# Designing an antibody against a DUF551 protein

The target is a DUF551 domain-containing protein from Morganellaceae.

Target sequence: MMDRLTPLGTPIKWTNVKDGLPEIDTPVLVLSNGFQKIGFYYPENEDDKTTFINDEHLWEVLTEVTHWMYLPDYPDDMEQES

Starting antibody Fv, numbered sequentially along its heavy (H:) and light (L:) chains: VH: QVQLQQSGAELVKPGASVKLSCKASGYTFTNHYMYWVKQRPGQGLEWIGEIYPQIGTTNFNEKFKSKATLTVDKSSSTAYMQLSSLTSEDSAVYYCTRLTPRNYWGQGTLVTVSA VL: DIQMTQSPASLSVSVGETVTITCRASENIGDFLAWYQQKQGKSPQLLVYAASRLYDGVPSRFSGSGSGTQYSLKINSLQSEDFGSYYCQHVYSKPLTFGGGTKLEIK

Here is the predicted structure of the unmutated complex.
């Protein structure tokens, strides 16, 4: 797996769902059928590692999710700026 | 464990404003949209609008755009809805709710507008 | 706006009966349809999302079906705790419109 870096040298790293899963109520970036989407891990049962719920379109079920990563933090200079 | 605790009932006069609160606990408040819903007797449920607490962006049902103002206080994990220029049509129970990915509703706040 | 026409408006039934409530959308909503139960004096509670997916903790006697513009909620073998009001809601586009509701009463 080739690691890609941001301009600041921080690695961009996808996690395969087979290697780990995010917390249920945490929005994450996912690969769903090859497309990047924001979603929540939403297992239908204990063995379900690939079902997520789309954050951008209410209750759209994202199937065949293969990878995920945490979203970056919002920029520090965003709040209370005018 | 997730709870949405809403403020108590309001009895207000026509033309006044009221500010309703919804305190969230048991989840990361800034990670989820908060929605507001109106229920009048015999009129069913109406979606008012939504706010994303992380950045404060809102979307409204056009019917409520001039009536309702949505804000949050991230430090107290509390969402607010202010209703302005109250009329008898605004008498209702108002709910806050988190719709997705898991669904939670506040207990509702009764607003009564009485001449 | 997408209008949701829910029927019947009220229904008087006995425990053990099977009930079907319908919801028609004024345009295709692509299975972006939720069903809620609201008991007297309580807030709504989600039963079904994505037209047919049962929400966690909801008894299997509840089921949702339909596609396009026509959707149904079915309650098999009605229990005493199932009496109350039921609402559909589309979440296809904003505004997120609810149906008019169905009041389910004991006969």
């Amino acid at each position: 797996m080739m690691d890609r870096l941001t301009p600041l040298g921080t690695p961009i790293k996808w996690t395969n769902v087979k290697d780990g899963l995010p917390e249920i109520d945490t929005p994450v970036l996912v690969l769903s059928n090859g497309f990047q989407k924001i979603g929540f891990y939403y297992p239908e049962n204990e063995d379900d590692k690939t079902t997520f719920i789309n954050d951008e379109h209410l209750w759209e079920v994202l199937t065949e999710v293969t990878h995920w990563m945490y979203l970056p933090d919002y920029p520090d200079d965003m709040e209370q700026e005018s | 464990q997730v709870q949405l605790q809403q403020s108590g009932a309001e009895l207000v006069k026509p033309g006044a404003s009221v500010k309703l609160s919804c305190k969230a606990s048991g989840y990361t408040f800034t990670n989820h949209y908060m929605y507001w819903v109106k229920q009048r007797p015999g009129q069913g449920l109406e979606w008012i609008g939504e706010i994303y607490p992380q950045i404060g962006t809102t979307n409204f049902n056009e019917k409520f755009k001039s009536k309702a103002t949505l804000t949050v206080d991230k430090s107290s994990s509390t969402a607010y809805m202010q209703l302005s220029s109250l009329t008898s049509e605004d008498s209702a129970v108002y709910y806050c709710t988190r719709l997705t990915p898991r669904n939670y509703w506040g207990q509702g706040t009764l607003v009564t507008v009485s001449a | 706006d997408i209008q949701m026409t829910q029927s019947p408006a009220s229904l008087s039934v006995s425990v053990g009966e099977t009930v079907t409530i319908t919801c028609r959308a004024s345009e295709n909503i692509g299975d972006f349809l939720a069903w809620y139960q609201q008991k007297q004096g309580k807030s709504p509670q989600l039963l079904v999302y994505a037209a047919s997916r049962l929400y966690d903790g909801v008894p299997s006697r509840f089921s949702g079906s339909g596609s396009g513009t026509q959707y149904s909620l079915k309650i098999n073998s009605l229990q005493s705790e199932d009496f109350g009001s039921y609402y559909c809601q589309h979440v296809y586009s904003k505004p997120l419109t609810f149906g008019g509701g169905t009041k389910l009463e004991i006969k």

All structures and binding effects here, however plausible, are computed rather than measured.

## CDR-H3 and the light chain

What happens when H:P101T in CDR-H3 is combined with L:R53L in CDR-L2? The design is predicted to bind far worse than its parent, the best design so far, here the starting antibody. In the parent, H:Pro101 rests against Phe40 and Tyr42 (unprefixed residues are the target's), while L:Arg53 forms a salt bridge with Glu44 and touches Val61. The variant has no reliable modelled position, so losing proline's rigidity and losing the charge both remain possible causes.

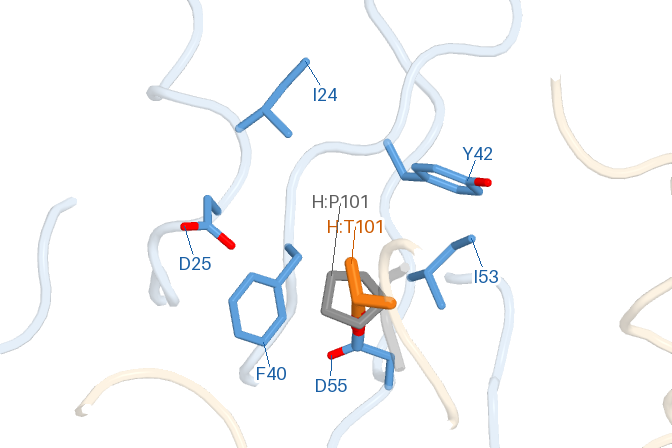
H:P101T near target Phe40 and Tyr42, with the old side chain gray, the new one orange and target residues blue. Only one of the repeated predictions is pictured each time, with dashes for its possible hydrogen bonds; a bond that most other predictions lack is treated as absent in the text.

How does H:T100R in CDR-H3 fare alongside L:F32N in CDR-L1? The pair is predicted to bind worse. Arginine keeps threonine's contacts with Leu58 and Trp59 and adds a salt bridge and a backbone hydrogen bond to Asp55. However, L:Asn32 only grazes the target where phenylalanine lay against His57 and Glu60, and H:Tyr35 loses Leu58. The lost packing may outweigh the charge pair.

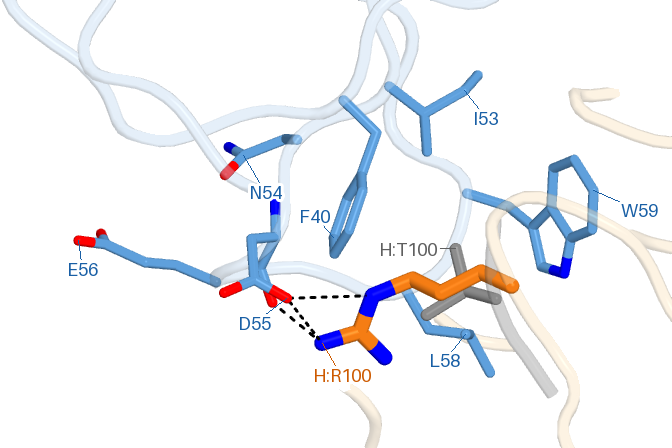
H:T100R with target Asp55, Leu58 and Trp59.

What about L:Y49V in the framework with L:L96I in CDR-L3? Predicted binding is about the same, and the parent stays. Valine keeps tyrosine's contact with Trp59 but misses Tyr42, and isoleucine only brushes Leu58, which leucine packed against. H:Leu99 also loses Leu58, and L:Arg53 loses Val61. The contacts do not explain why these losses cost so little.

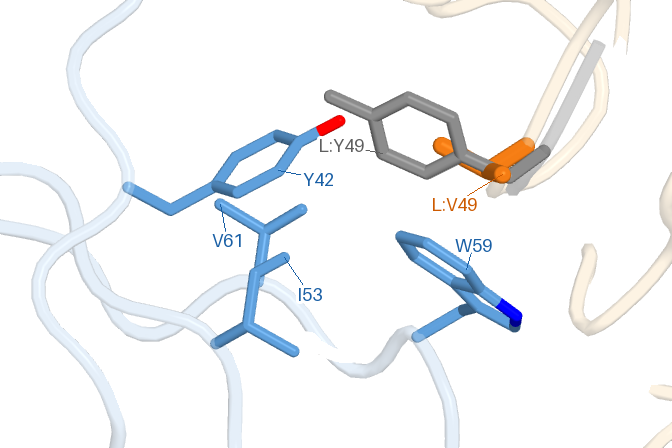
L:Y49V with target Tyr42, Trp59 and Val61.

## Around CDR-H1

What follows from H:N31R and H:Y35V, both in CDR-H1? The model predicts worse binding. H:Arg31 stays against Pro27 and gains a salt bridge with Asp73, but the short H:Val35 cannot keep tyrosine's contact with Leu58. H:Leu99 loses Leu58 too, and the backbone hydrogen bond from L:Tyr92 to His57 disappears. Weaker enclosure of Leu58 is a plausible cause.

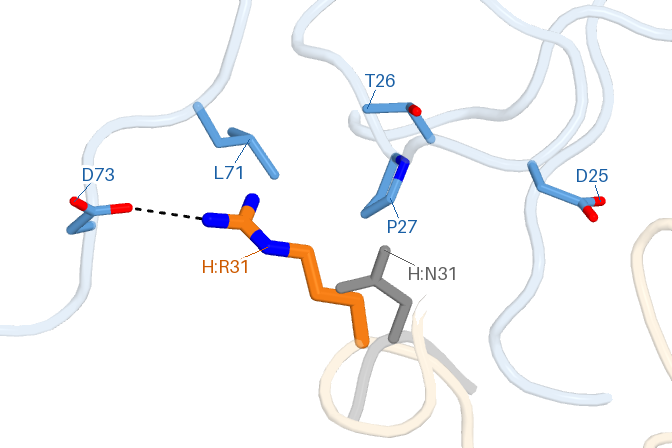
H:N31R with target Pro27 and Asp73.

Suppose H:N31D is paired instead with L:V91I in CDR-L3? This design is predicted to bind better and becomes the parent. Aspartate touches Pro27 as asparagine did, isoleucine meets Leu58 and Trp59 as valine did, and L:Tyr92 loses its hydrogen bond to His57. Isoleucine's extra carbon might improve the fit, but the contacts give no clear explanation.

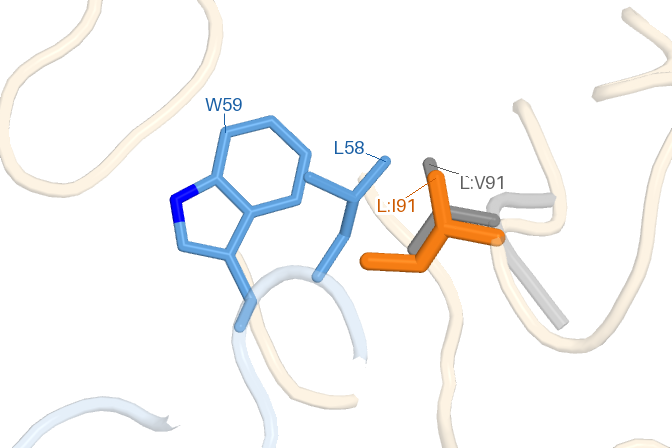
L:V91I with target Leu58 and Trp59.

What do the aromatic substitutions H:H32F in CDR-H1 and H:P101Y in CDR-H3 do? They are predicted to bind far worse together, with no dependable placement on the target. H:His32 had packed against Asp25 and Phe40 and hydrogen-bonded to the Asp25 backbone, a bond phenylalanine's side chain cannot make. Tyrosine may also crowd proline's place beside Phe40 and Tyr42. Both designs that replace this proline fare badly, though neither changes it alone.

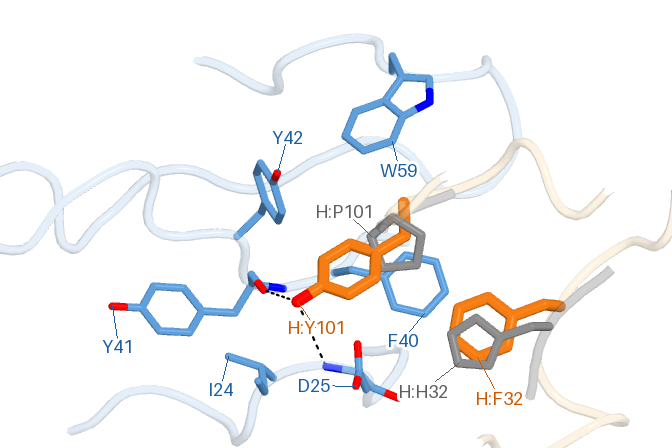
H:P101Y and H:H32F with target Asp25, Phe40 and Tyr42.

## The heavy-chain loops and their neighbours

How about H:Y35K with H:T100V? Worse binding is predicted. Lysine still reaches Leu58, and valine adds Phe40 to threonine's contacts with Leu58 and Trp59. Yet a charge now sits beside a hydrophobic side chain, and position H:100 has lost its hydroxyl. Either could carry a cost that the contacts alone would not reveal.

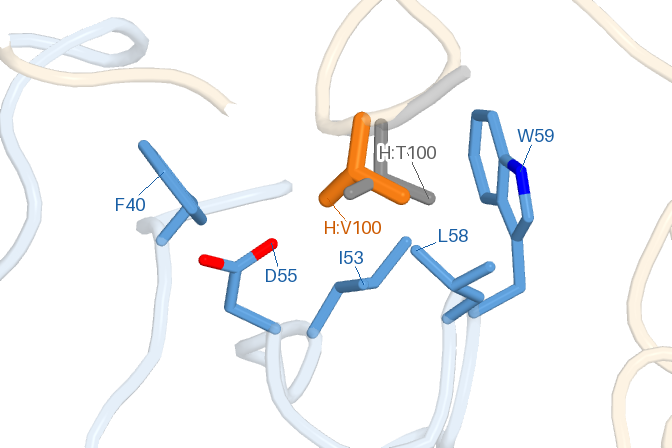
H:T100V with target Phe40, Leu58 and Trp59.

What if two side chains shrink, through H:R102S in CDR-H3 and the reversion L:I91V? The result is predicted to bind worse. Serine hardly reaches Tyr42, which arginine's long side chain lay against, while valine retains Leu58 and Trp59. Losing cover over Tyr42 is the visible change, although a looser fit at L:91 may contribute.

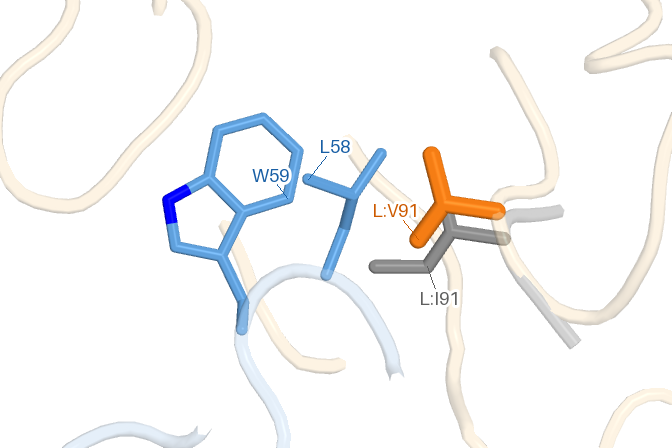
L:I91V with target Leu58 and Trp59.

Where do H:Q54L in CDR-H2 and H:R102D lead? This design is predicted to bind far worse, and the model cannot place it with confidence. In the parent, H:Gln54 contacts Tyr74 and H:Arg102 contacts Tyr42. Aspartate is short and brings a negative charge near the target's Asp25, so repulsion is conceivable, but the leucine cannot be ruled out.

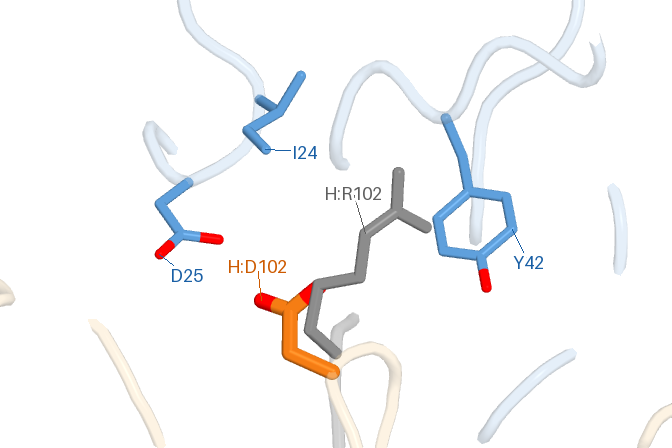
H:R102D laid onto the parent's pose, with target Ile24, Asp25 and Tyr42.

What is the effect of H:Y52F in CDR-H2 with H:L99K in CDR-H3? The pair is predicted to bind worse. Phenylalanine settles against Tyr74, which tyrosine only skimmed. Lysine, though, gives up leucine's packing on Trp59 and makes only glancing contact with Asp55, Glu56, Leu58 and Trp59. Position H:99 seems to favor a nonpolar side chain despite the nearby acids.

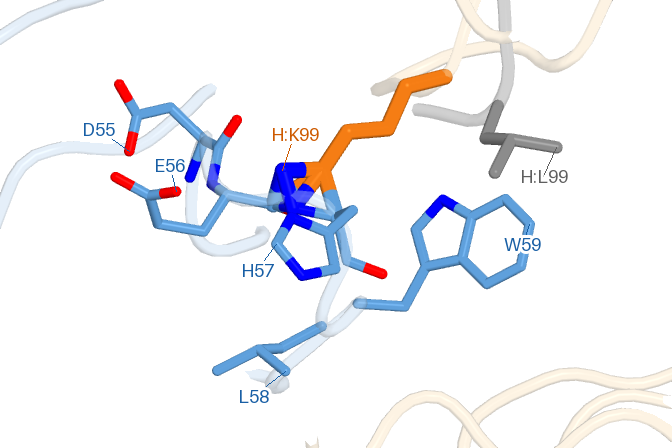
H:L99K with target Asp55, Glu56, Leu58 and Trp59.

And H:Y27R with H:Y35W, both in CDR-H1? Predicted binding is far worse, and no trustworthy complex emerges. H:Tyr27 had only a slight contact with Asp25, so it may matter more for the loop's shape. Tryptophan may be too bulky for H:Tyr35's place against Leu58. Valine, lysine and tryptophan at H:35 all appear in poorer designs, each with a second substitution.

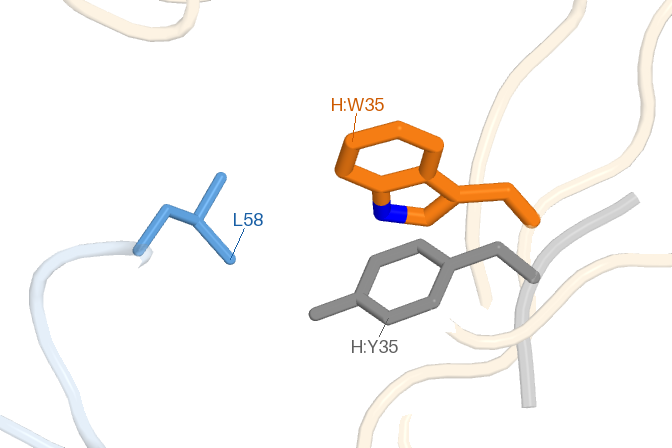
H:Y35W with target Leu58.

How do the hydrophobic substitutions H:R102M and, in CDR-L2, L:A50I perform? The design is predicted to bind worse. Methionine preserves the Tyr42 contact, and isoleucine packs against Trp59, which alanine scarcely reached, but L:Phe32 loses His57. Since serine, aspartate and methionine at H:102 all accompany declines, arginine's charge may matter as well as its length.

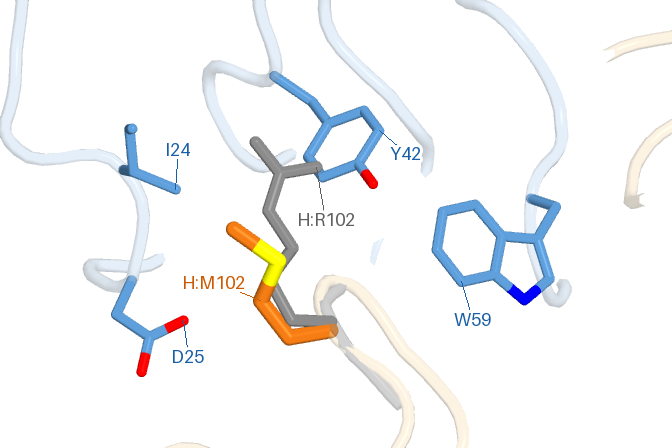
H:R102M with target Asp25, Tyr42 and Trp59.

## The target segment from Asn54 to Trp59

What comes of the polar pair H:T100N and L:I91S? It is predicted to bind better and becomes the new parent. H:Asn100 keeps Leu58, gives up Trp59 and hydrogen-bonds to the Asn54 backbone. L:Ser91 retains both of isoleucine's packing partners while hydrogen-bonding to the Leu58 backbone and, through its own backbone, to His57.

Nearby, L:Tyr92 regains its bond to His57, L:Phe32 reaches Trp59 and L:Tyr49 reaches Ile53, although H:Tyr35 loses Leu58. Small polar side chains plausibly suit this loop because they satisfy its backbone without crowding it, but the credit cannot be divided between the two.

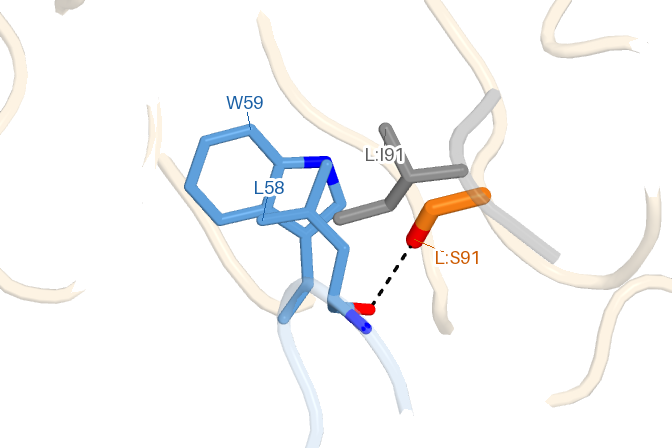
L:I91S with target Leu58 and Trp59.

What happens with two isoleucines, H:L99I and L:Y49I? Better binding is predicted, and both are carried forward. H:Ile99 touches Leu58 as leucine now does in the parent. L:Ile49 loses tyrosine's contact with Ile53 but holds Trp59 and, unlike the earlier valine, Tyr42.

Around them, H:Tyr35 recovers Leu58, H:Pro101 gains Ile24, and H:Asn100 trades its Leu58 contact for a hydrogen bond to Asp55, while L:Phe32 loses Trp59. The benefit may come from this resettling of the neighbours.

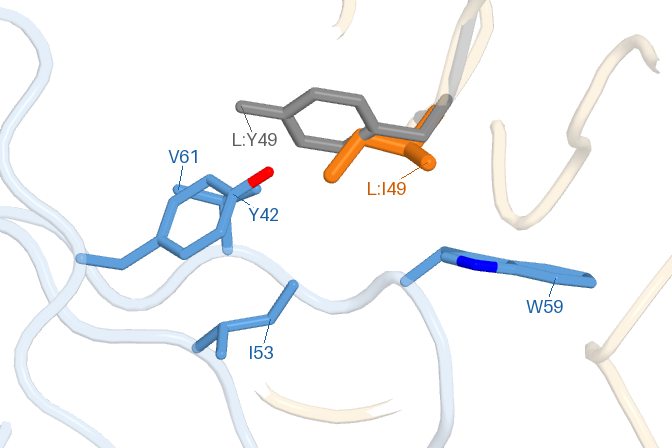
L:Y49I with target Tyr42, Ile53 and Trp59.

What if both polar positions become threonine, through H:N100T and L:S91T? The variant is predicted to bind worse. H:Thr100 packs against Leu58 and Trp59 and hydrogen-bonds to the latter, but lacks asparagine's Phe40 contact and its bonds to Asn54 and Asp55. L:Thr91 bonds to the His57 backbone and still touches Leu58, yet loses Trp59 and the Leu58 backbone bond. The exact reach of each polar group appears to matter.

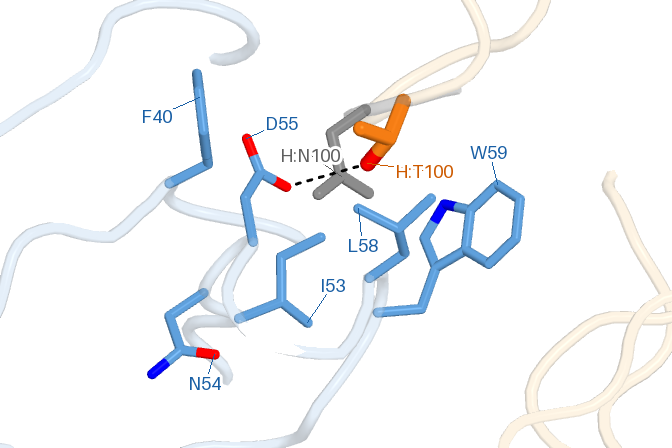
H:N100T with target Phe40, Asn54, Asp55, Leu58 and Trp59.

How does H:Y52D work with H:N100R? This combination is predicted to bind far worse. Aspartate nearly loses Tyr74, which H:Tyr52 packs against in this parent. Arginine forms a salt bridge with Asp55 and spreads across Phe40, Ile53, Leu58 and Trp59, but the Asn54 bond is gone, and L:Ala34, L:Tyr36 and L:Gln89 all lose Trp59. Its bulk may disturb the tryptophan's seat, though the change at H:52 could share the blame.

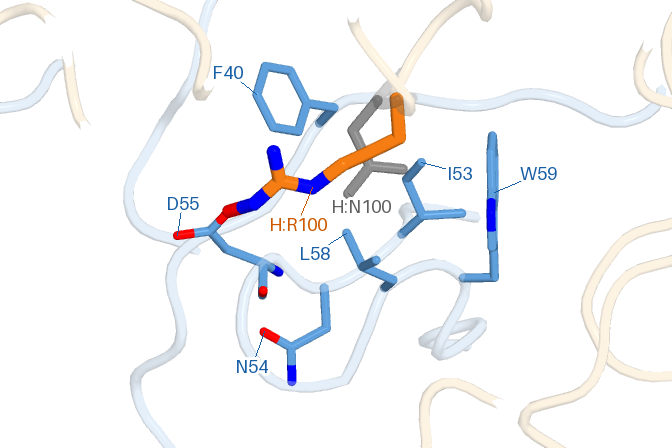
H:N100R with target Phe40, Asp55, Leu58 and Trp59.

## The whole interface

The best design carries H:N31D, H:L99I, H:T100N, L:Y49I and L:V91S. It is predicted to bind far better than the starting antibody, and its interface is modelled with confidence.

Its sequence: VH: QVQLQQSGAELVKPGASVKLSCKASGYTFTDHYMYWVKQRPGQGLEWIGEIYPQIGTTNFNEKFKSKATLTVDKSSSTAYMQLSSLTSEDSAVYYCTRINPRNYWGQGTLVTVSA VL: DIQMTQSPASLSVSVGETVTITCRASENIGDFLAWYQQKQGKSPQLLVIAASRLYDGVPSRFSGSGSGTQYSLKINSLQSEDFGSYYCQHSYSKPLTFGGGTKLEIK

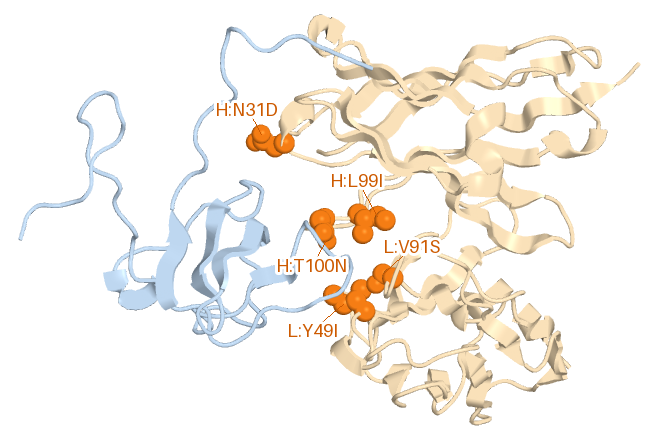
The final complex, with the target pale blue, the binder pale orange and side chains that differ from the start as orange spheres.

Because substitutions always come in pairs, preferences at single positions are inferences. The predictions favor enclosing Leu58 and Trp59: tyrosine at H:35 and an aliphatic residue at H:99 meet the leucine, while L:Ala34, L:Tyr36, L:Ile49 and L:Gln89 surround the tryptophan. They also favor small hydrogen-bonding side chains along this loop, asparagine at H:100 and serine at L:91, with L:Phe32 covering His57 and Glu60.

Around Asp25, Phe40 and Tyr42, the favored designs keep H:His32 for its hydrogen bond, H:Arg98 for its salt bridge, the compact H:Pro101 and the long, positive H:Arg102. H:Tyr52, H:Gln54 and H:Ile55 cover Tyr74. The predictions argue against lysine at H:35 or H:99, large rings in place of H:Tyr35 or H:Pro101, and arginine at H:100, even though it forms a salt bridge with Asp55.